Substitutions in a minibinder against regulatory protein GemA

The target is the bacterial regulatory protein GemA: MPDVSSDREYRRRALAKIHIAKKELGLSDEEYRDLVSSAVPGKQSAADLTDGELRLLLDRLAELGWRPRLPRVAERPLPPMVWKARELWLQLHRAGKVHNPSWAALGRFTKRMTGVGDLRRLSVKQATVVIEALKQWLERVE

The starting minibinder is: SDEERDKLLEFLEKLLVEKIKEYGVEFSDEEFFNVLYVLVYYASNYDIDKEELVRNIVKALAQ

The two are predicted to dock like this:
């Protein structure tokens, strides 16, 4: 009983991942069928794949789906002022003044300073506040 | 919620760093950010095994 339930759960998760990857890659139905056939010769539908063949398709999709389509999901490049804040954050880390160099840590700092933690949504005024704070912190002698 | 999003971002960033080191992949800071935000998008909107997701992306890029 557990083995049968486990197999159905794997298949459901695999098909869900394939659906997500197809959608995020922007594949047409024809492009998707071609991809399936390239991963598993002689088949054009995920419904016809064995569990092992689903794994092959997932590997192929992962190789394709995590590269040229990533910026589309983000919708917007980071503004130049956000890159300046990131550069200053990393300078503070190298100077030993900031212990955590991560993007998440910069986001938490930004949220404390401006109320906004999503760096893509900072206004010019908010980004200026952050940049000036980071410059002053970096320039402190102590 | 905002708190849940912050925790998710922190978790995914840590996991991404670990997998990059494990597979010996080098990202520019921009590439890292873009990958991280795609991971947050998927993890926020779909019921996905987060470790498997990050591993598959990094593994694919290591080739």

All structures and binding effects described here are computational predictions, and none was measured by experiment.

Mutant 1. With E13R in place, the binder is predicted to bind the target worse. Glu13, in the binder's first helix, lies against target Ser102 and Trp103 and hydrogen-bonds to the backbone of target Trp103 and Ala104. An arginine side chain cannot accept such bonds, which may be why the mutant has no reliable placement on the target. The starting design remains the incumbent, the best design so far.

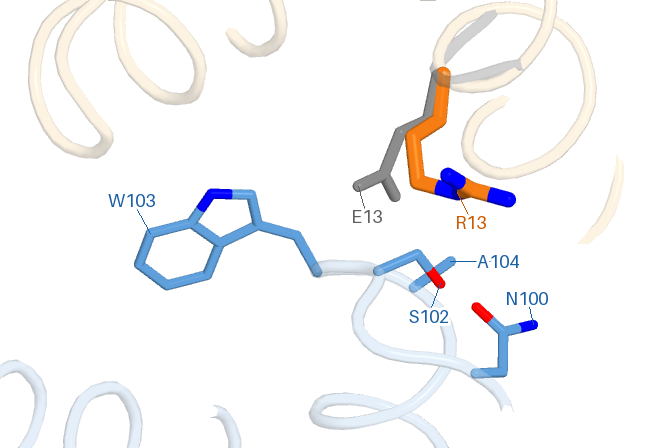
E13R is overlaid on the earlier pose near target Ser102, Trp103 and Ala104, with the old side chain gray, the new one orange and target residues blue. These views use one predicted model apiece and draw its polar contacts as dashes; the discussion ignores those that don't recur across predictions.

Mutant 2. What happens to predicted binding with F33N is that it goes down. Phe33, in the binder's second helix, rests against target Leu78, Trp103 and Arg120. No dependable complex emerges with asparagine, whose small polar amide probably cannot cover the surface that the ring does. The incumbent keeps Phe33.

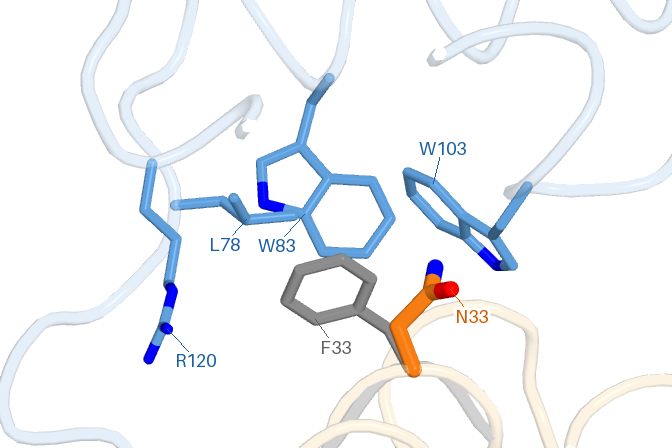
F33N is overlaid on the earlier pose among target Leu78, Trp83, Trp103 and Arg120.

Mutant 3. For N56D, the computed consequence for complex formation is a gain. Asn56, in the binder's third helix, only grazes target Ala62 and Trp66, whereas Asp56 sits against target His19 and hydrogen-bonds to it. A carboxylate is a good acceptor for a histidine ring NH, and the change of neighbours suggests that the helix also sits differently on the target. This mutant becomes the incumbent.

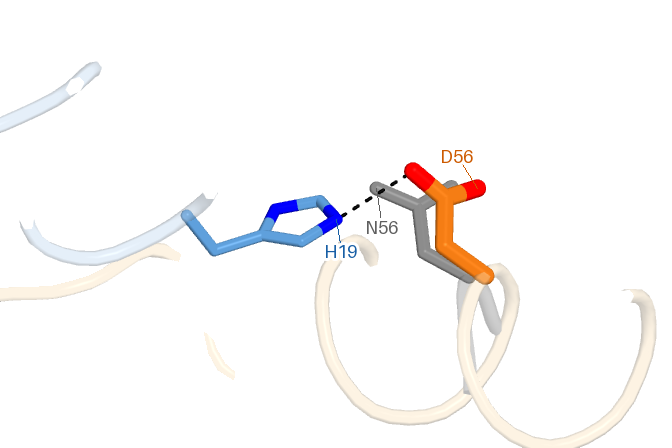
N56D is shown beside target His19, with the old binder overlaid on the new pose.

Mutant 4. The D29K change seems to hurt predicted binding badly. Asp29, in the binder's second helix, nestles against target Arg86 and Trp103, forming a salt bridge with the former and a hydrogen bond with the latter. Lysine would bring a positive charge up to that arginine and offers no acceptor to the tryptophan. The mutant finds no convincing pose and is set aside.

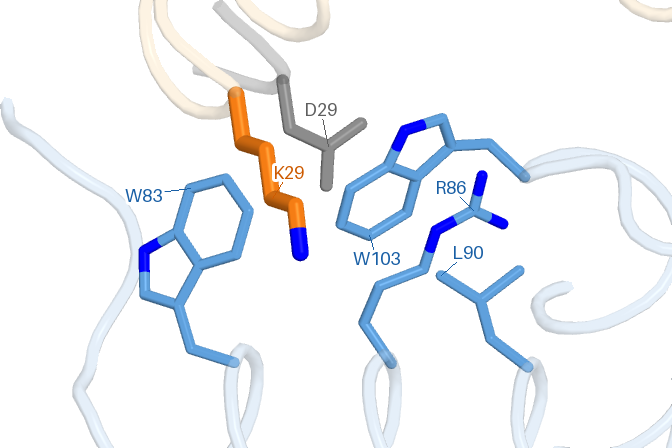
D29K is shown with target Trp83, Arg86, Leu90 and Trp103.

Mutant 5. With F33D in place, the binder is expected to bind far worse than the incumbent. The ring that meets target Leu78, Trp103 and Arg120 is removed again, and the bound arrangement becomes uncertain. The loss is larger than with asparagine, plausibly because burying a charge against leucine and tryptophan costs more than burying an amide, even with an arginine nearby. The binder retains Phe33.

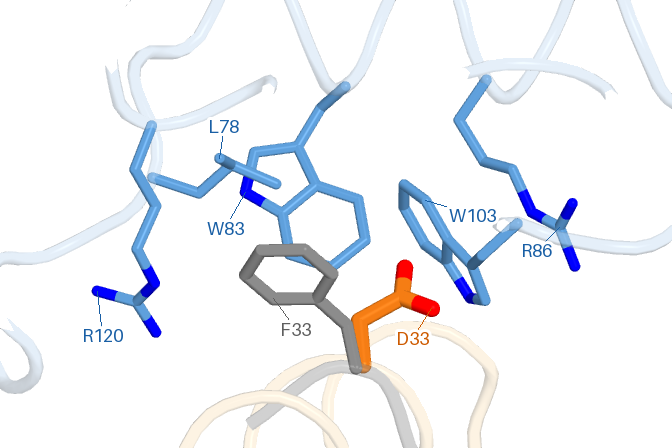
F33D is overlaid on the earlier pose near target Leu78, Trp83, Arg86, Trp103 and Arg120.

Mutant 6. What happens to modelled binding with D6Q is that it stays put. Asp6, in the binder's first helix, forms a salt bridge with target Lys111. Gln6 gives that up, but hydrogen-bonds to the backbone of target Ala104 and leans on target Arg108. The exchange appears roughly even, and the incumbent stands.

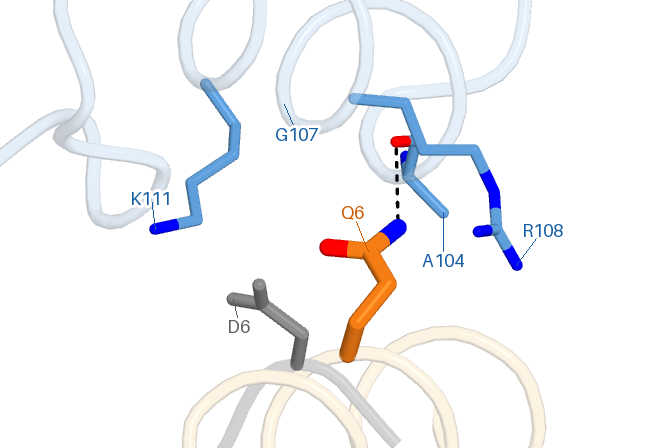
D6Q is shown with target Ala104, Arg108 and Lys111.

Mutant 7. For F33Q, the predicted consequence for complex formation is a loss. Glutamine is longer than asparagine, yet it too leaves the binder without a trustworthy pose. Extra reach apparently does not let a polar side chain replace a broad ring against target Leu78, Trp103 and Arg120. The substitution is dropped.

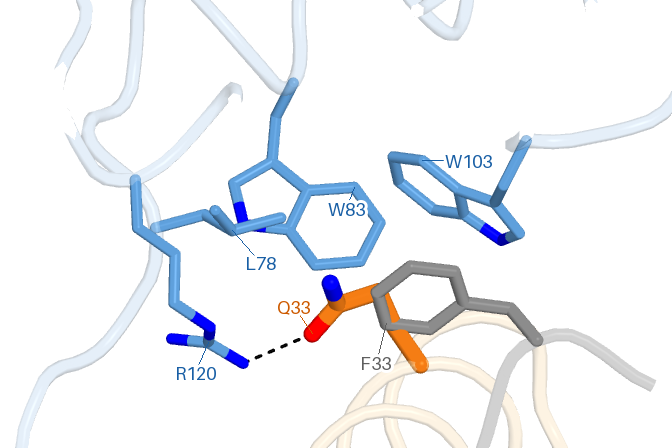
F33Q is shown among target Leu78, Trp83, Trp103 and Arg120.

Mutant 8. The D29W change seems to do severe harm to computed binding. Tryptophan can in principle stack with arginine or another indole, but it cannot reproduce the salt bridge to target Arg86 or accept the hydrogen bond from target Trp103. No clear binding mode results. Taken with D29K, this suggests that the site depends on the binder's carboxylate, which the incumbent keeps.

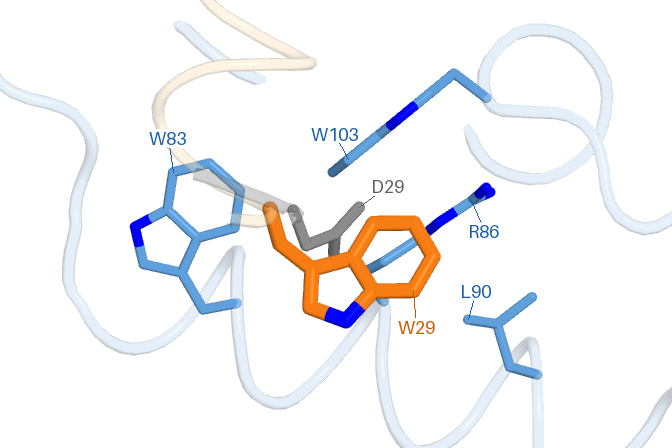
D29W is shown beside target Trp83, Arg86, Leu90 and Trp103.

Mutant 9. With E10L in place, the binder is predicted to bind much worse. Glu10, in the binder's first helix, makes a salt bridge with target Arg108. Leucine suits a helix well, so the likelier problem is the missing charge pair, although the mutant complex is too uncertain to confirm this. The incumbent is unchanged.

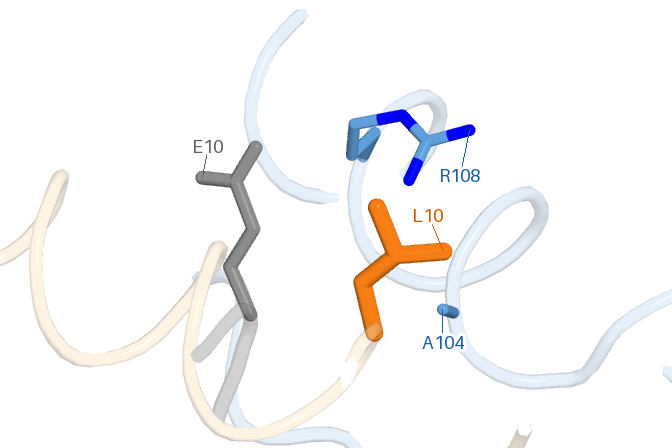
E10L is shown with target Ala104 and Arg108.

Mutant 10. What happens to predicted binding with E13D is that it falls steeply. Aspartate keeps the charge of the binder's Glu13 but is shorter by a methylene group, and the mutant has no settled position on the target. Charge alone is therefore not enough: the carboxylate probably has to reach the backbone of target Trp103 and Ala104 at a suitable distance and angle. Glutamate stays.

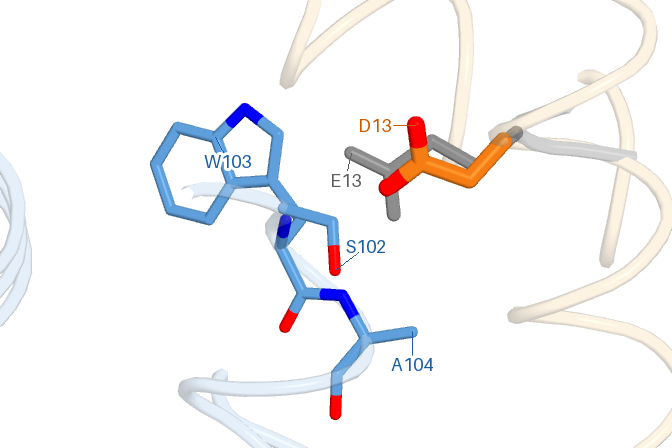
E13D is overlaid on the earlier pose beside target Ser102, Trp103 and Ala104.

Mutant 11. For E13M, the modelled consequence for complex formation is a large loss. Methionine has roughly glutamate's reach but no carboxylate for the backbone of target Trp103 and Ala104, and no reliable complex is obtained. The substitutions at this position together imply that both length and hydrogen-bond acceptance matter, though the contacts do not explain why arginine costs less than the others. The incumbent keeps Glu13.

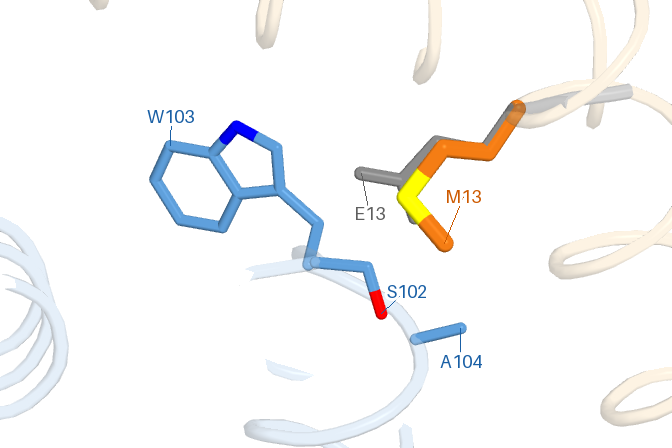
E13M is overlaid on the earlier pose next to target Ser102, Trp103 and Ala104.

Mutant 12. The L9A change seems to hurt predicted binding. Leu9, in the binder's first helix, touches target Ala104, and with alanine the binder cannot be placed with confidence. A methyl group may be too short to keep that nonpolar contact, or may support the binder's own fold less well. Leucine is retained.

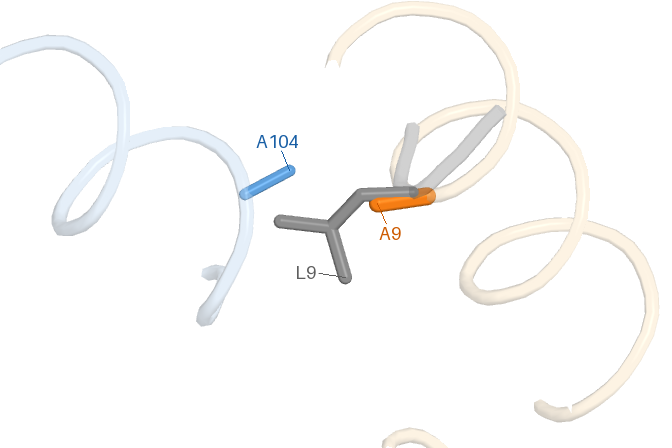
L9A is shown beside target Ala104.

Mutant 13. With V38E in place, the binder is predicted to bind far better. Val38, in the binder's second helix, only brushes target Arg12. Glu38 forms salt bridges with target Arg12 and Arg13 and lies against target Val73, so a long acidic side chain appears to suit this basic patch. Elsewhere, binder Leu53 now meets target Leu15, and binder Ile57 meets target Arg12. Binder Asp29 loses its close packing with target Arg86, as does binder Tyr42 with target Ile20. The new incumbent carries V38E/N56D.

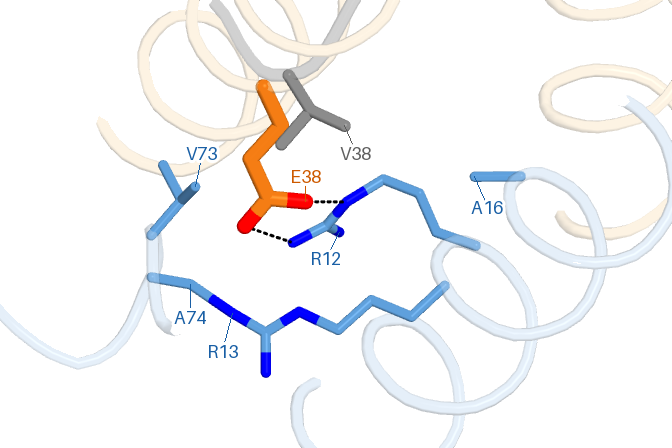
V38E is shown with target Arg12, Arg13, Ala16 and Val73.

Mutant 14. What happens to computed binding with E30R is that it goes up. Position 30, in the binder's second helix, rests on target Trp83 both before and after. Arginine may suit the electron-rich indole better than glutamate does, but the gain could also arise elsewhere. Binder Asp29 regains its packing with target Arg86, and target Arg12 acquires a salt bridge with binder Glu31 and a contact with binder Leu61. Although binder Glu38 loses its bridge to target Arg13, E30R joins the incumbent.

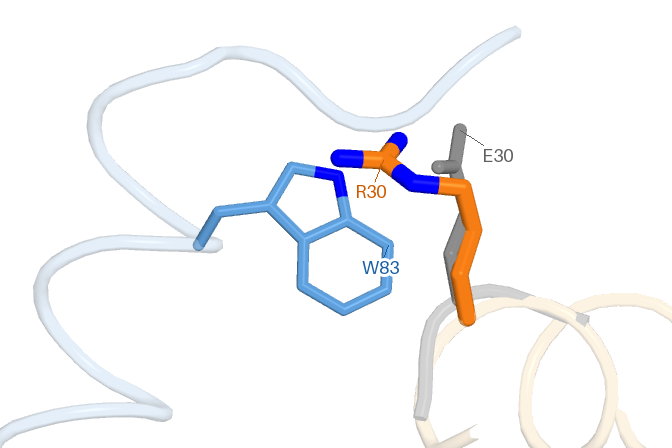
E30R is shown beside target Trp83.

Mutant 15. For N34T/A60S, the predicted consequence for complex formation is a gain. Position 34, in the binder's second helix, hardly reaches target Arg12 with either side chain. In the third helix, binder Ala60 hydrogen-bonds to target Arg11 through its backbone and touches target Ala47. Ser60 keeps both partners and brings a hydroxyl suited to bonding with the arginine. Binder Lys59 also gains a salt bridge with target Asp48. Neither substitution is tested alone, so the credit cannot be assigned, and both enter the incumbent.

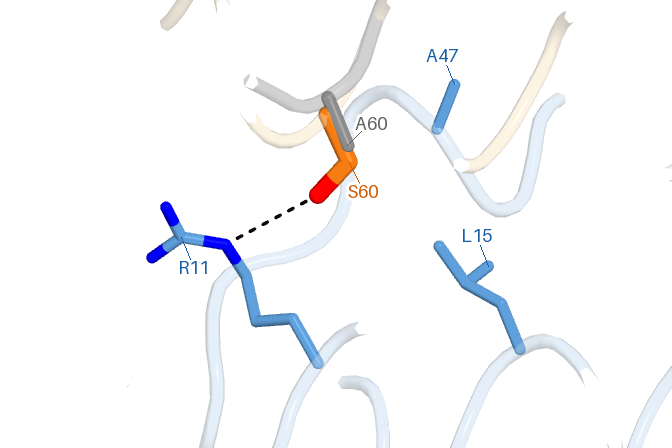
A60S is shown with target Arg11, Leu15 and Ala47.

Mutant 16. The L53T change seems to do essentially nothing to predicted binding. Leu53, in the binder's third helix, contacts target Leu15 and His19, while the shorter threonine reaches only the histidine. Binder Arg5 also comes close to the like-charged target Arg120. Both differences appear tolerable, but with no gain the incumbent keeps leucine.

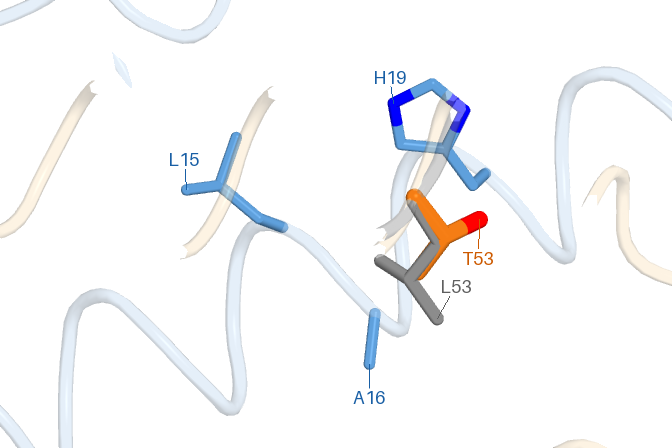
L53T is shown with target Leu15, Ala16 and His19.

Mutant 17. With I57V in place, the binder is expected to bind about the same. Both side chains, in the binder's third helix, lie against target Arg12 and Leu15. Valine is smaller but still branched and nonpolar, which seems sufficient here. Binder Glu10 loses its contact with target Ala104 at no evident cost, and the incumbent stands.

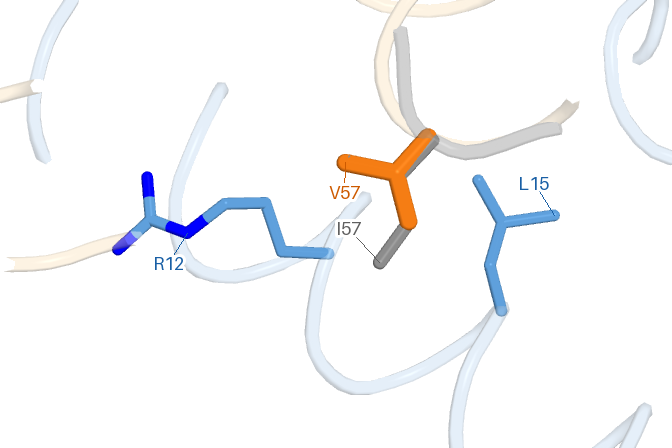
I57V is shown beside target Arg12 and Leu15.

Mutant 18. What happens to modelled binding with F33Y is that it holds roughly steady. The binder's Tyr33 still covers target Leu78 and Trp103 but no longer touches target Arg120, which binder Arg5 now approaches despite their like charges. Set against asparagine, aspartate and glutamine, this result points to the aromatic ring as the useful feature. The incumbent retains phenylalanine.

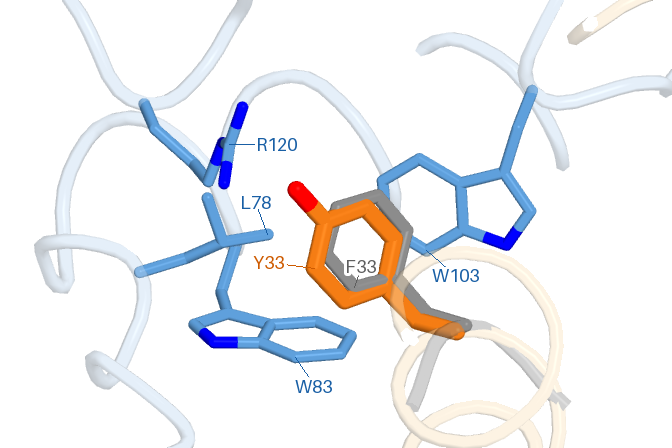
F33Y is shown among target Leu78, Trp83, Trp103 and Arg120.

Mutant 19. For D29E, the computed consequence for complex formation is no real difference. The binder's Glu29 preserves the salt bridge with target Arg86, while giving up the hydrogen bond to target Trp103 and the snug fit against both residues. Since lysine and tryptophan are so costly here, negative charge appears to matter more than exact length, unlike at binder position 13. The incumbent keeps aspartate.

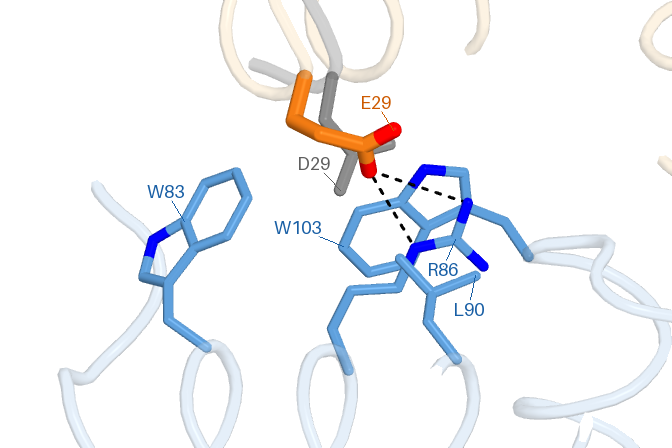
D29E is shown with target Trp83, Arg86, Leu90 and Trp103.

The best design overall is mutant 15, which carries E30R/N34T/V38E/N56D/A60S. Its interface is modelled with confidence, and it is predicted to bind far better than the start. Its sequence is: SDEERDKLLEFLEKLLVEKIKEYGVEFSDREFFTVLYELVYYASNYDIDKEELVRDIVKSLAQ

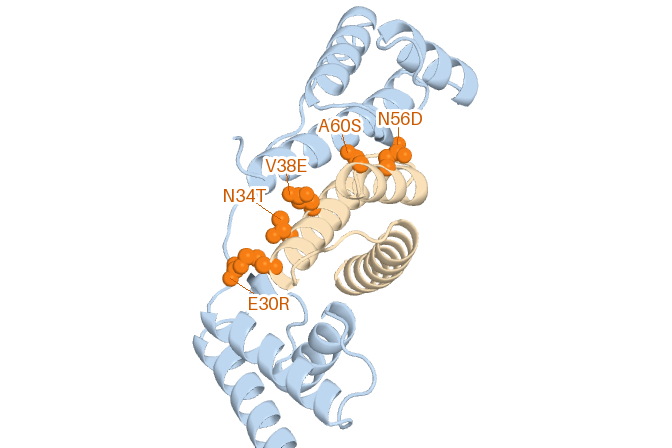
The whole final complex is shown with the target pale blue, the binder pale orange and the side chains that differ from the start as orange spheres.

What the predictions favor against GemA is a binder that offers acidic side chains to two basic regions, with nonpolar contacts alongside. Around target Trp103, they favor glutamate specifically at binder position 13 to reach the target backbone, glutamate at position 10 for target Arg108, and either acidic residue at position 29 for target Arg86. Binder position 33 does best with an aromatic ring, position 9 prefers leucine to alanine, and position 30 prefers arginine to glutamate beside target Trp83.

Along the target helix bearing Arg12 and His19, the largest predicted gain comes from glutamate at binder position 38, with further help from aspartate at position 56 and from the binder's Thr34 and Ser60 taken together. Binder positions 53 and 57 each tolerate a somewhat smaller side chain, and in the other region position 6 accepts glutamine. The changes to avoid in the binder, according to the predictions, are removing the negative charge at position 10 or 29, shortening or replacing Glu13, trimming Leu9 to alanine, and exchanging the ring at position 33 for an amide or, above all, an acid.